How does an antibody grip a surface where greasy side chains sit among polar and charged ones? This site on a bacterial LexA-family transcriptional repressor offers leucines, a valine and prolines to bury, alongside a glutamine, a glutamate and an arginine whose polar groups need either water or a partner.

Target sequence: MNLTFTERQGQFLAYIHQYSLVNGCTPAEADMQRFFQITPPSVHSMVLTLERRGFIRRVAGQARSITLAIAPESLPSLLRVQPTSGQT

Starting antibody Fv: VH: EVQLVESGGGLVQPGGSLRLSCAASGFSIRNFIMHWVRQAPGKGLEWVASIIPALGMNSYADSVKGRFTISADTSKNTAYLQMNSLRAEDTAVYYCARLQFNRLEYWGQGTLVTVSS VL: DIQMTQSPSSLSASVGDRVTITCRASQSISSYLAWYQQKPGKAPKLLIYSASKLQSGVPSRFSGSRSGTDFTLTISSLQPEDFATYYCQQFKKVPLTFGQGTKVEIK

Folding the sequences together gives this model.
């Protein structure tokens, strides 16, 4: 399996990992919408892409079913998304 | 040249408070999960709390929930552990450590907290 | 919560011996396990991550393996600087539990 993911894909994967570690459950797509500050269709499209690439597994139609399919040591550091309004 | 330096430990009476600091250098704490791990004298290691600045999230061991607060000041590149309502069983060396996903690669040298009448 | 049961709690060995330490997780943690070495008065030092991957700068006499929920740290030929206490830790989910430790002493 090719583990070369894009920078943006890497951020989603790092988020899924760190959220799951701390919360004891995987993020819902709404959690990712809030964190990455993007639309529901954009989040869902990314989730489908990560699944197609083999980086995650999930159960369609089931909330909080995403699991990582790659080793976490290959993930980048998670960066905080800056607000688009120019705030700190 | 990653470095973590804990401070703020000392002797305190039961019911008292202390604030521990973990000053980081060689990296920005906003990009990493920071942990507090403690070790009671002659005992093993116990995870205490974590902060993930990127997520704006904290997590705590059940033994310290409601009494301890982890925080970070990214402008000072420092993590904190505010410890309130201290008990004798909180006596330990407190380490801060940086998590890189599945490992604690860097640790401070620890600061001793003694809770005693 | 995920319990980590480490064995033995202590052992005595001579320089040159092969030493094996085991951790068992109470549930599946995949390969989300690390091994640490701690000497008296010092912070723990990372040896192994992801169950079997050697941390940079750690001697190759250290190795880790996994079989299901059983994890093993092996020191192939014990050196004088290896007398220490060893801990495993799981990174599957909080609380990030440690094994109770294994003290390796000079025989």
């Amino acid at each position: 399996m090719n583990l070369t993911f894009t920078e943006r894909q890497g951020q989603f994967l790092a988020y899924i990992h760190q959220y799951s570690l701390v919360n004891g459950c995987t993020p819902a797509e709404a959690d990712m919408q809030r964190f990455f500050q993007i639309t529901p269709p954009s989040v869902h499209s990314m989730v489908l892409t990560l699944e197609r690439r083999g980086f995650i597994r999930r159960v369609a139609g089931q909330a909080r079913s995403i699991t990582l399919a790659i080793a976490p040591e290959s993930l980048p550091s998670l960066l905080r998304v800056q607000p688009t309004s120019g705030q700190t | 040249e990653v470095q973590l330096v804990e401070s703020g430990g000392g002797l305190v009476q039961p019911g008292g408070s202390l604030r521990l600091s973990c000053a980081a250098s060689g990296f920005s704490i906003r990009n990493f999960i920071m942990h507090w791990v403690r070790q009671a004298p002659g005992k093993g290691l116990e995870w205490v709390a974590s902060i993930i600045p990127a997520l704006g999230m904290n997590s705590y061991a059940d033994s310290v929930k409601g009494r301890f607060t982890i925080s970070a000041d990214t402008s000072k590149n420092t993590a904190y552990l505010q410890m309130n309502s201290l008990r004798a069983e909180d006596t330990a060396v407190y380490y801060c450590a940086r998590l890189q996903f599945n490992r604690l690669e860097y640790w401070g040298q620890g600061t001793l907290v003694t809770v005693s009448s | 919560d995920i319990q980590m049961t480490q064995s033995p709690s202590s052992l005595s060995a001579s320089v040159g011996d092969r030493v094996t330490i085991t951790c068992r997780a109470s549930q599946s943690i995949s390969s989300y396990l690390a091994w640490y070495q701690q000497k008296p008065g010092k912070a723990p030092k990372l040896l192994i991550y992801s169950a079997s991957k050697l941390q940079s700068g750690v001697p190759s006499r250290f190795s880790g393996s996994r079989s299901g929920t059983d994890f093993t740290l092996t020191i192939s030929s014990l050196q004088p600087e290896d007398f220490a206490t060893y801990y495993c830790q799981q990174f599957k989910k909080v609380p990030l539990t440690f094994g109770q430790g294994t003290k390796v002493e000079i025989k």

All structures and binding effects here are predicted by computation, and none is measured. Binder residues are marked HC (heavy chain) or LC (light chain) and numbered sequentially along each chain.

At the start, HC I33, HC I52 and HC L55 gather around target Q18, while LC V94 and LC L96 meet target V22 and L21. The third HC loop and several LC residues cover target P72 and E73.

## Mutant 1

Q: If we make HC N31→Y + HC P53→M + LC S50→D + LC K93→I, do we lose predicted affinity?

A: Yes, it falls sharply. LC S50 originally hydrogen-bonds to target E73, while the other three residues only graze the target. An aspartate facing that glutamate may be repelled, but the mutant cannot be placed reliably, and no single replacement can be blamed.

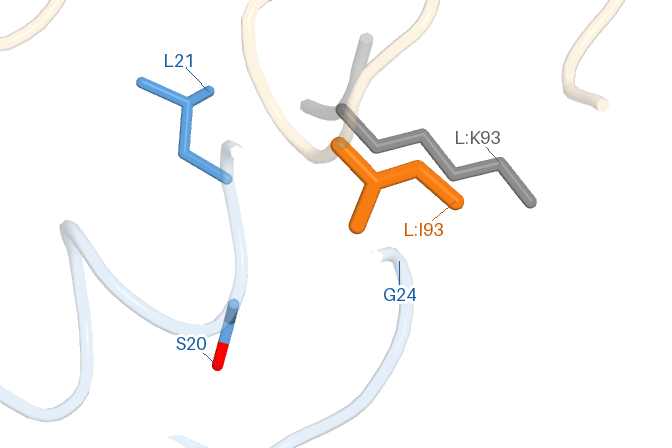
LC K93→I near target S20, L21 and G24, with the old side chain gray, the new one orange and target residues blue. Each close-up shows one of several predicted models, with close polar atoms joined by dashes; some don't hold up in repeat predictions, and the text doesn't count them.

## Mutant 2

Q: Does LC Y32→E gain or lose predicted affinity compared with the best design so far?

A: Neither; it is roughly conserved. The tyrosine rests against target P72, whereas glutamate hardly reaches it, and HC N102 also slips off that proline. The ring seems dispensable here, but without a gain the replacement is not kept.

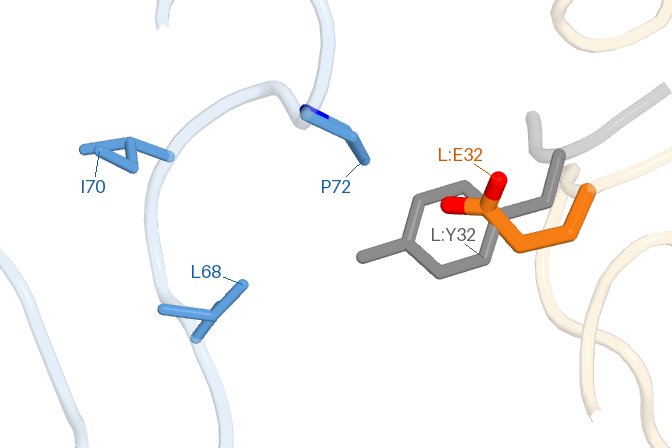
LC Y32→E beside target L68, I70 and P72.

## Mutant 3

Q: With HC N102→T, is the binder expected to become less sticky?

A: No, it is modelled as about equally sticky. Threonine keeps the contact with target P72 but loses asparagine's hydrogen bond to target E73. That bond may be worth little in competition with water. The starting design stays.

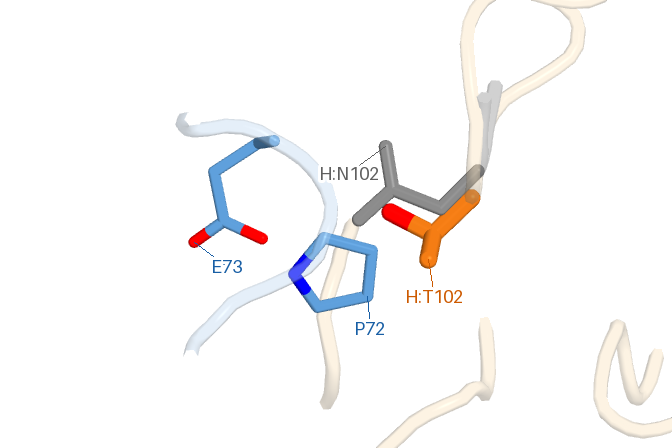
HC N102→T beside target P72 and E73.

## Mutant 4

Q: If we make HC I33→V, do we lose predicted affinity?

A: Yes, a great deal. Isoleucine lies against target Q18, and valine is one carbon smaller. This design may depend on that extra reach, although the mutant yields no trustworthy structure in which to check.

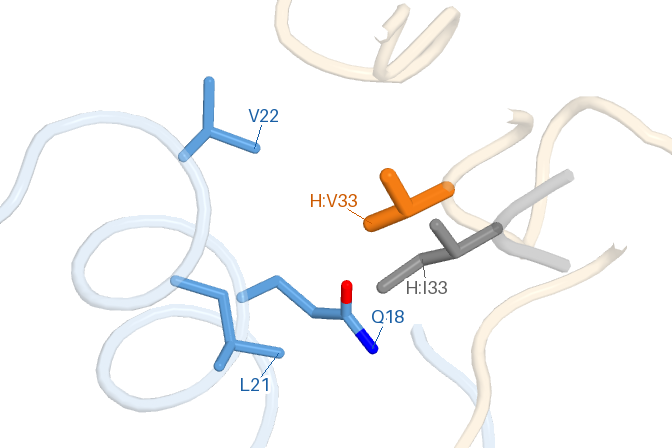
HC I33→V near target Q18, L21 and V22.

## Mutant 5

Q: Does HC N31→T + HC L55→K + LC Y49→M + LC L96→A gain or lose computed affinity?

A: It loses heavily, and its placement is uncertain. Beforehand, HC L55 nestles among target Y15, Q18, F35 and L78, LC L96 covers target L21, and LC Y49 leans on target E73. Putting a charge in a greasy pocket and shortening a leucine are both plausible costs, but they cannot be separated.

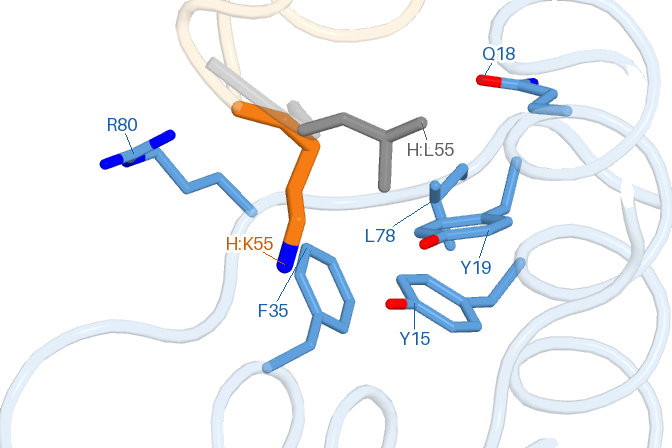
HC L55→K, laid onto the earlier design's pose, among target Y15, Q18, F35 and L78.

## Mutant 6

Q: With HC F32→Y + HC Q100→R + HC F101→G + LC K93→S, does the modelled binder become less sticky?

A: No, it stays about as sticky. HC F101 gives up its contacts with target P72, L75 and P76, and the glycine backbone hydrogen-bonds to target H17, perhaps in compensation. The other positions have little or no contact either way. Nothing is carried forward.

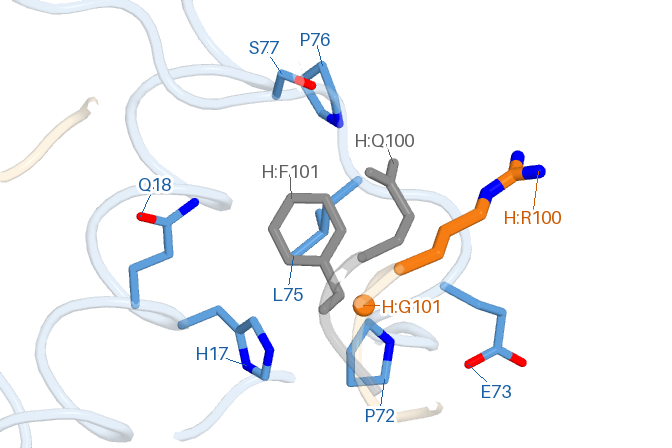
HC F101→G + HC Q100→R near target H17, P72, L75 and P76.

## Mutant 7

Q: If we make HC A54→R + LC Y32→W + LC Y49→P + LC S50→A, do we lose predicted affinity?

A: No, it is about the same. The arginine extends along target L78, L79 and R80, and the tryptophan spreads over target H17, L68, P72 and L75. However, target E73 loses its contact with LC Y49, its hydrogen bond from LC S50 and its salt bridge to LC K53. Gains and losses may cancel, and the starting design stands.

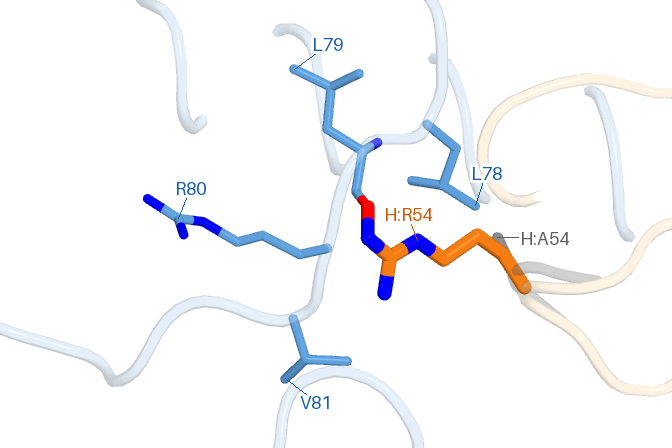
HC A54→R alongside target L78, L79 and R80.

## Mutant 8

Q: Does HC P53→R + HC F101→G + HC N102→T + LC K92→L gain or lose predicted affinity?

A: It gains, and all four replacements are carried forward. HC T102 touches target P72 and holds target E73 through both side-chain and backbone hydrogen bonds. Threonine alone makes neither bond in mutant 3, so the flexible glycine next door may help the loop settle, at the price of phenylalanine's contacts. HC R53 and LC L92 only brush the target, though they may share the credit.

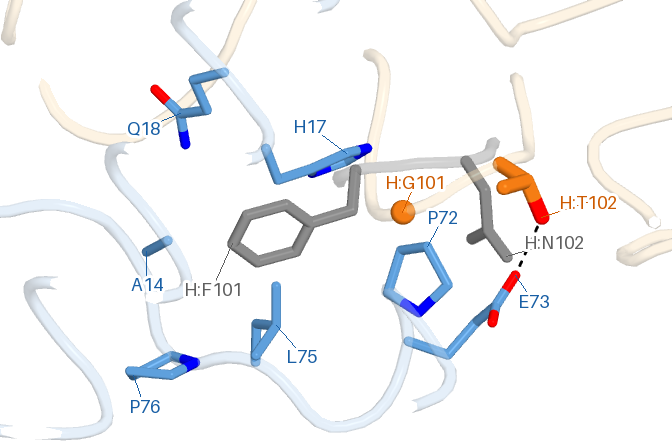
HC F101→G + HC N102→T near target H17, P72 and E73.

## Mutant 9

Q: With HC I33→V in this new background, is the binder expected to become less sticky?

A: Yes, it is modelled as less sticky, so isoleucine stays. Valine scarcely reaches target Q18, and LC V94 loses its backbone hydrogen bond to target L21. New contacts elsewhere, with target H17, V22 and P72, suggest a shift that fails to repay those losses.

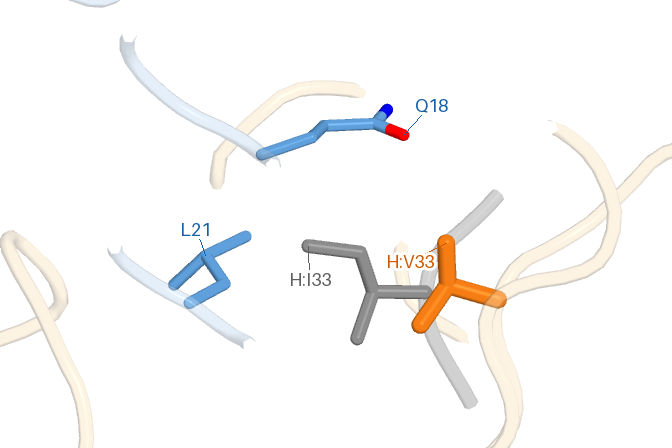
HC I33→V beside target Q18 and L21.

## Mutant 10

Q: If we make HC A54→Q + HC N58→V + LC S50→R + LC V94→L, do we lose computed affinity?

A: No, it holds about level. LC R50 forms a salt bridge to target E73 in place of serine's hydrogen bond, and LC L94 adds contact with target L21 while preserving its backbone bond. HC Q54 meets target L78 as alanine does, but HC L55 lets go of that leucine, possibly offsetting the gains. These replacements are not kept.

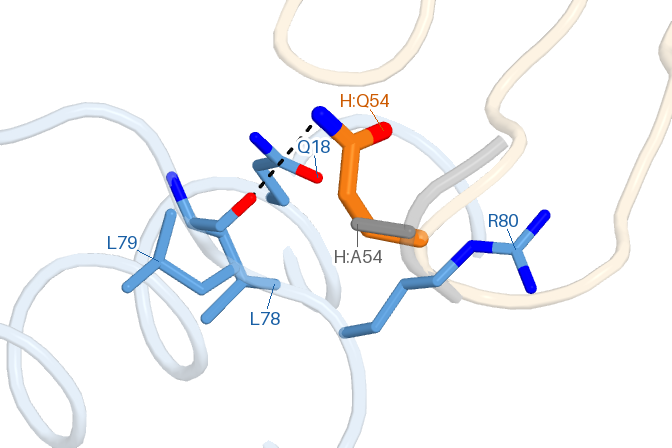
HC A54→Q near target Q18, L78 and R80.

## Mutant 11

Q: Does HC I52→L + HC M57→T + HC Q100→R + LC F91→S gain or lose predicted affinity?

A: It gains and becomes the best design so far. The contacts do not explain why. HC L52 keeps target V22 but leaves target Q18, and HC T57 gives up most of methionine's contact with target Y19 and V22. LC S91, like phenylalanine, only skims target L21. HC R100 just reaches target E73, so charge attraction is one possibility.

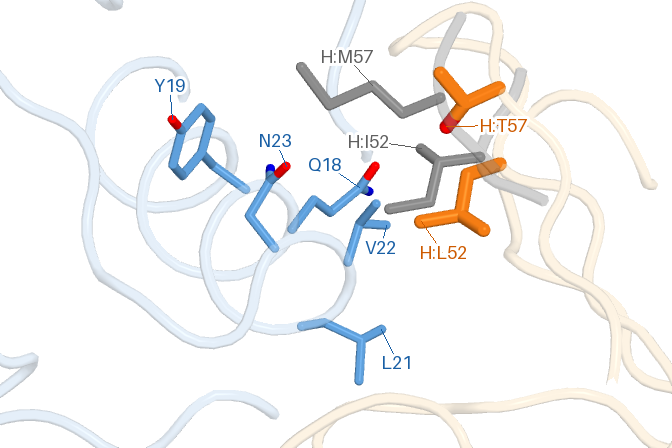
HC I52→L + HC M57→T near target Q18, Y19 and V22.

## Mutant 12

Q: With HC I33→F + HC T57→E + LC Y32→R + LC K93→L, does the modelled binder become less sticky?

A: Yes, far less sticky, with no dependable binding arrangement. Before the change, HC I33 meets target Q18, LC Y32 meets target P72, and LC K93 meets target G24. Phenylalanine may crowd the first spot, and new charges may suit nonpolar target P72 and V22 poorly, but these remain guesses.

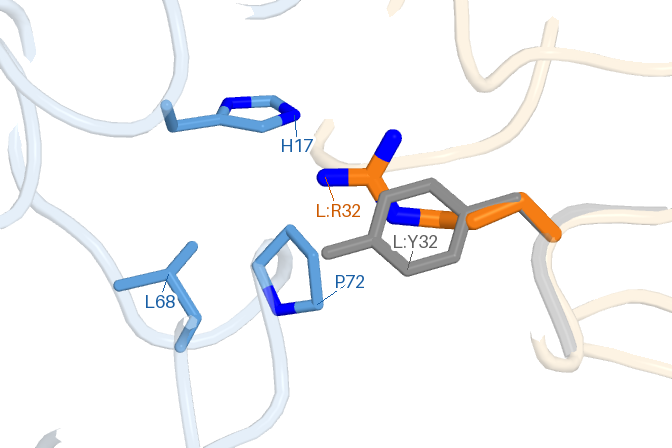
LC Y32→R, laid onto the earlier design's pose, near target H17, L68 and P72.

## Mutant 13

Q: If we make HC S59→P, do we lose predicted affinity?

A: No, we gain it, and proline is carried forward. Serine grazes target V22 and proline makes no lasting contact, so direct interactions do not account for the gain. Proline restricts the backbone and may steady the second HC loop.

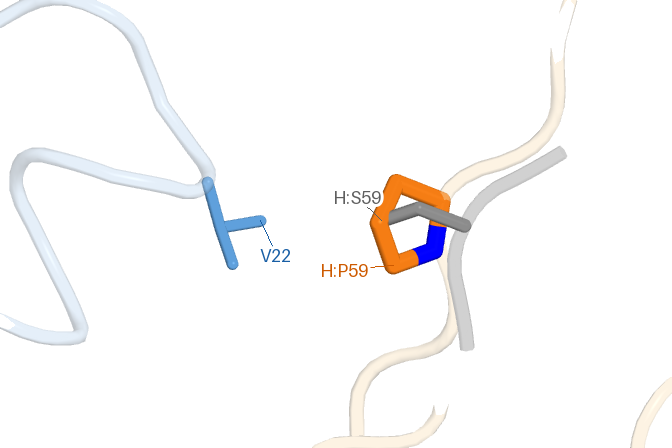
HC S59→P near target V22.

## Mutant 14

Q: Does HC F32→Y + HC T102→L + LC Y49→D + LC S50→E gain or lose computed affinity?

A: It loses by a wide margin. HC T102, LC Y49 and LC S50 all engage target E73 beforehand. Leucine lacks threonine's hydroxyl, and two acids replace the glutamate's other partners. Lost bonding and repulsion are likely causes, though no reliable structure confirms them.

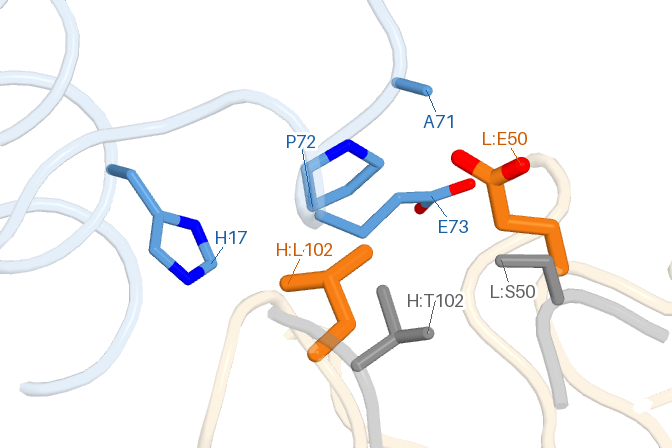
HC T102→L + LC S50→E near target A71, P72 and E73.

## Mutant 15

Q: With HC I33→V in the best design so far, is the binder expected to become less sticky?

A: No, this time it is modelled as about equally sticky. Valine again falls short of a full contact with target Q18, and HC T102 sits less closely against target E73. The intervening replacements apparently make the interface more tolerant. Isoleucine is retained.

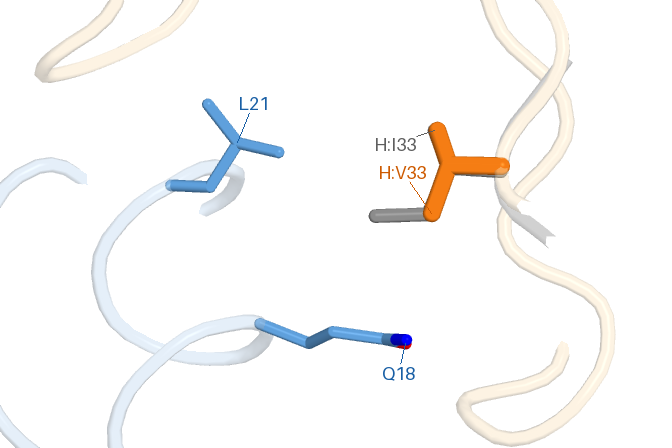
HC I33→V next to target Q18 and L21.

## The resulting design

The overall best is mutant 13: VH: EVQLVESGGGLVQPGGSLRLSCAASGFSIRNFIMHWVRQAPGKGLEWVASILRALGTNPYADSVKGRFTISADTSKNTAYLQMNSLRAEDTAVYYCARLRGTRLEYWGQGTLVTVSS VL: DIQMTQSPSSLSASVGDRVTITCRASQSISSYLAWYQQKPGKAPKLLIYSASKLQSGVPSRFSGSRSGTDFTLTISSLQPEDFATYYCQQSLKVPLTFGQGTKVEIK

It carries HC I52→L + HC P53→R + HC M57→T + HC S59→P + HC Q100→R + HC F101→G + HC N102→T + LC F91→S + LC K92→L. It is predicted to bind far better than the start, with moderate confidence in its interface.

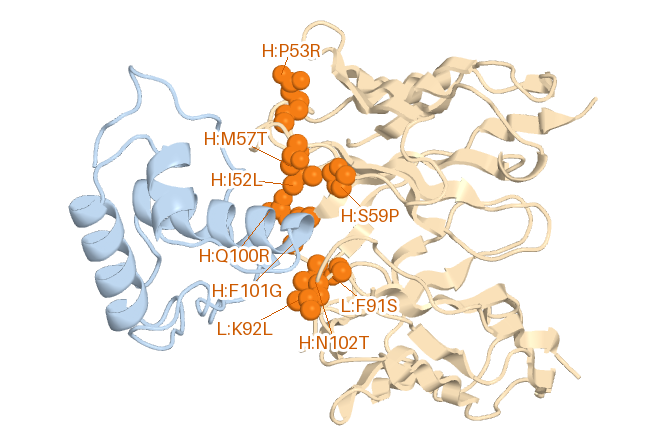
The final complex, with the target pale blue, the binder pale orange and side chains that differ from the start as orange spheres.

What does this target want? The predictions favor nonpolar side chains along the helix bearing target Q18, L21 and V22: HC I33, HC L52, HC L55 in its partly aromatic pocket, and LC V94 with its backbone hydrogen bond. At target E73 they favor hydrogen-bond donors, namely LC S50 and HC T102, the latter beside HC G101. They also favor HC P59, which seems to act indirectly.

The predictions argue against acids facing target E73, lysine in place of HC L55 and phenylalanine in place of HC I33, although each appears only with other replacements. Shortening HC I33 is at best neutral, and bulkier side chains that add contacts while others are lost bring no predicted gain.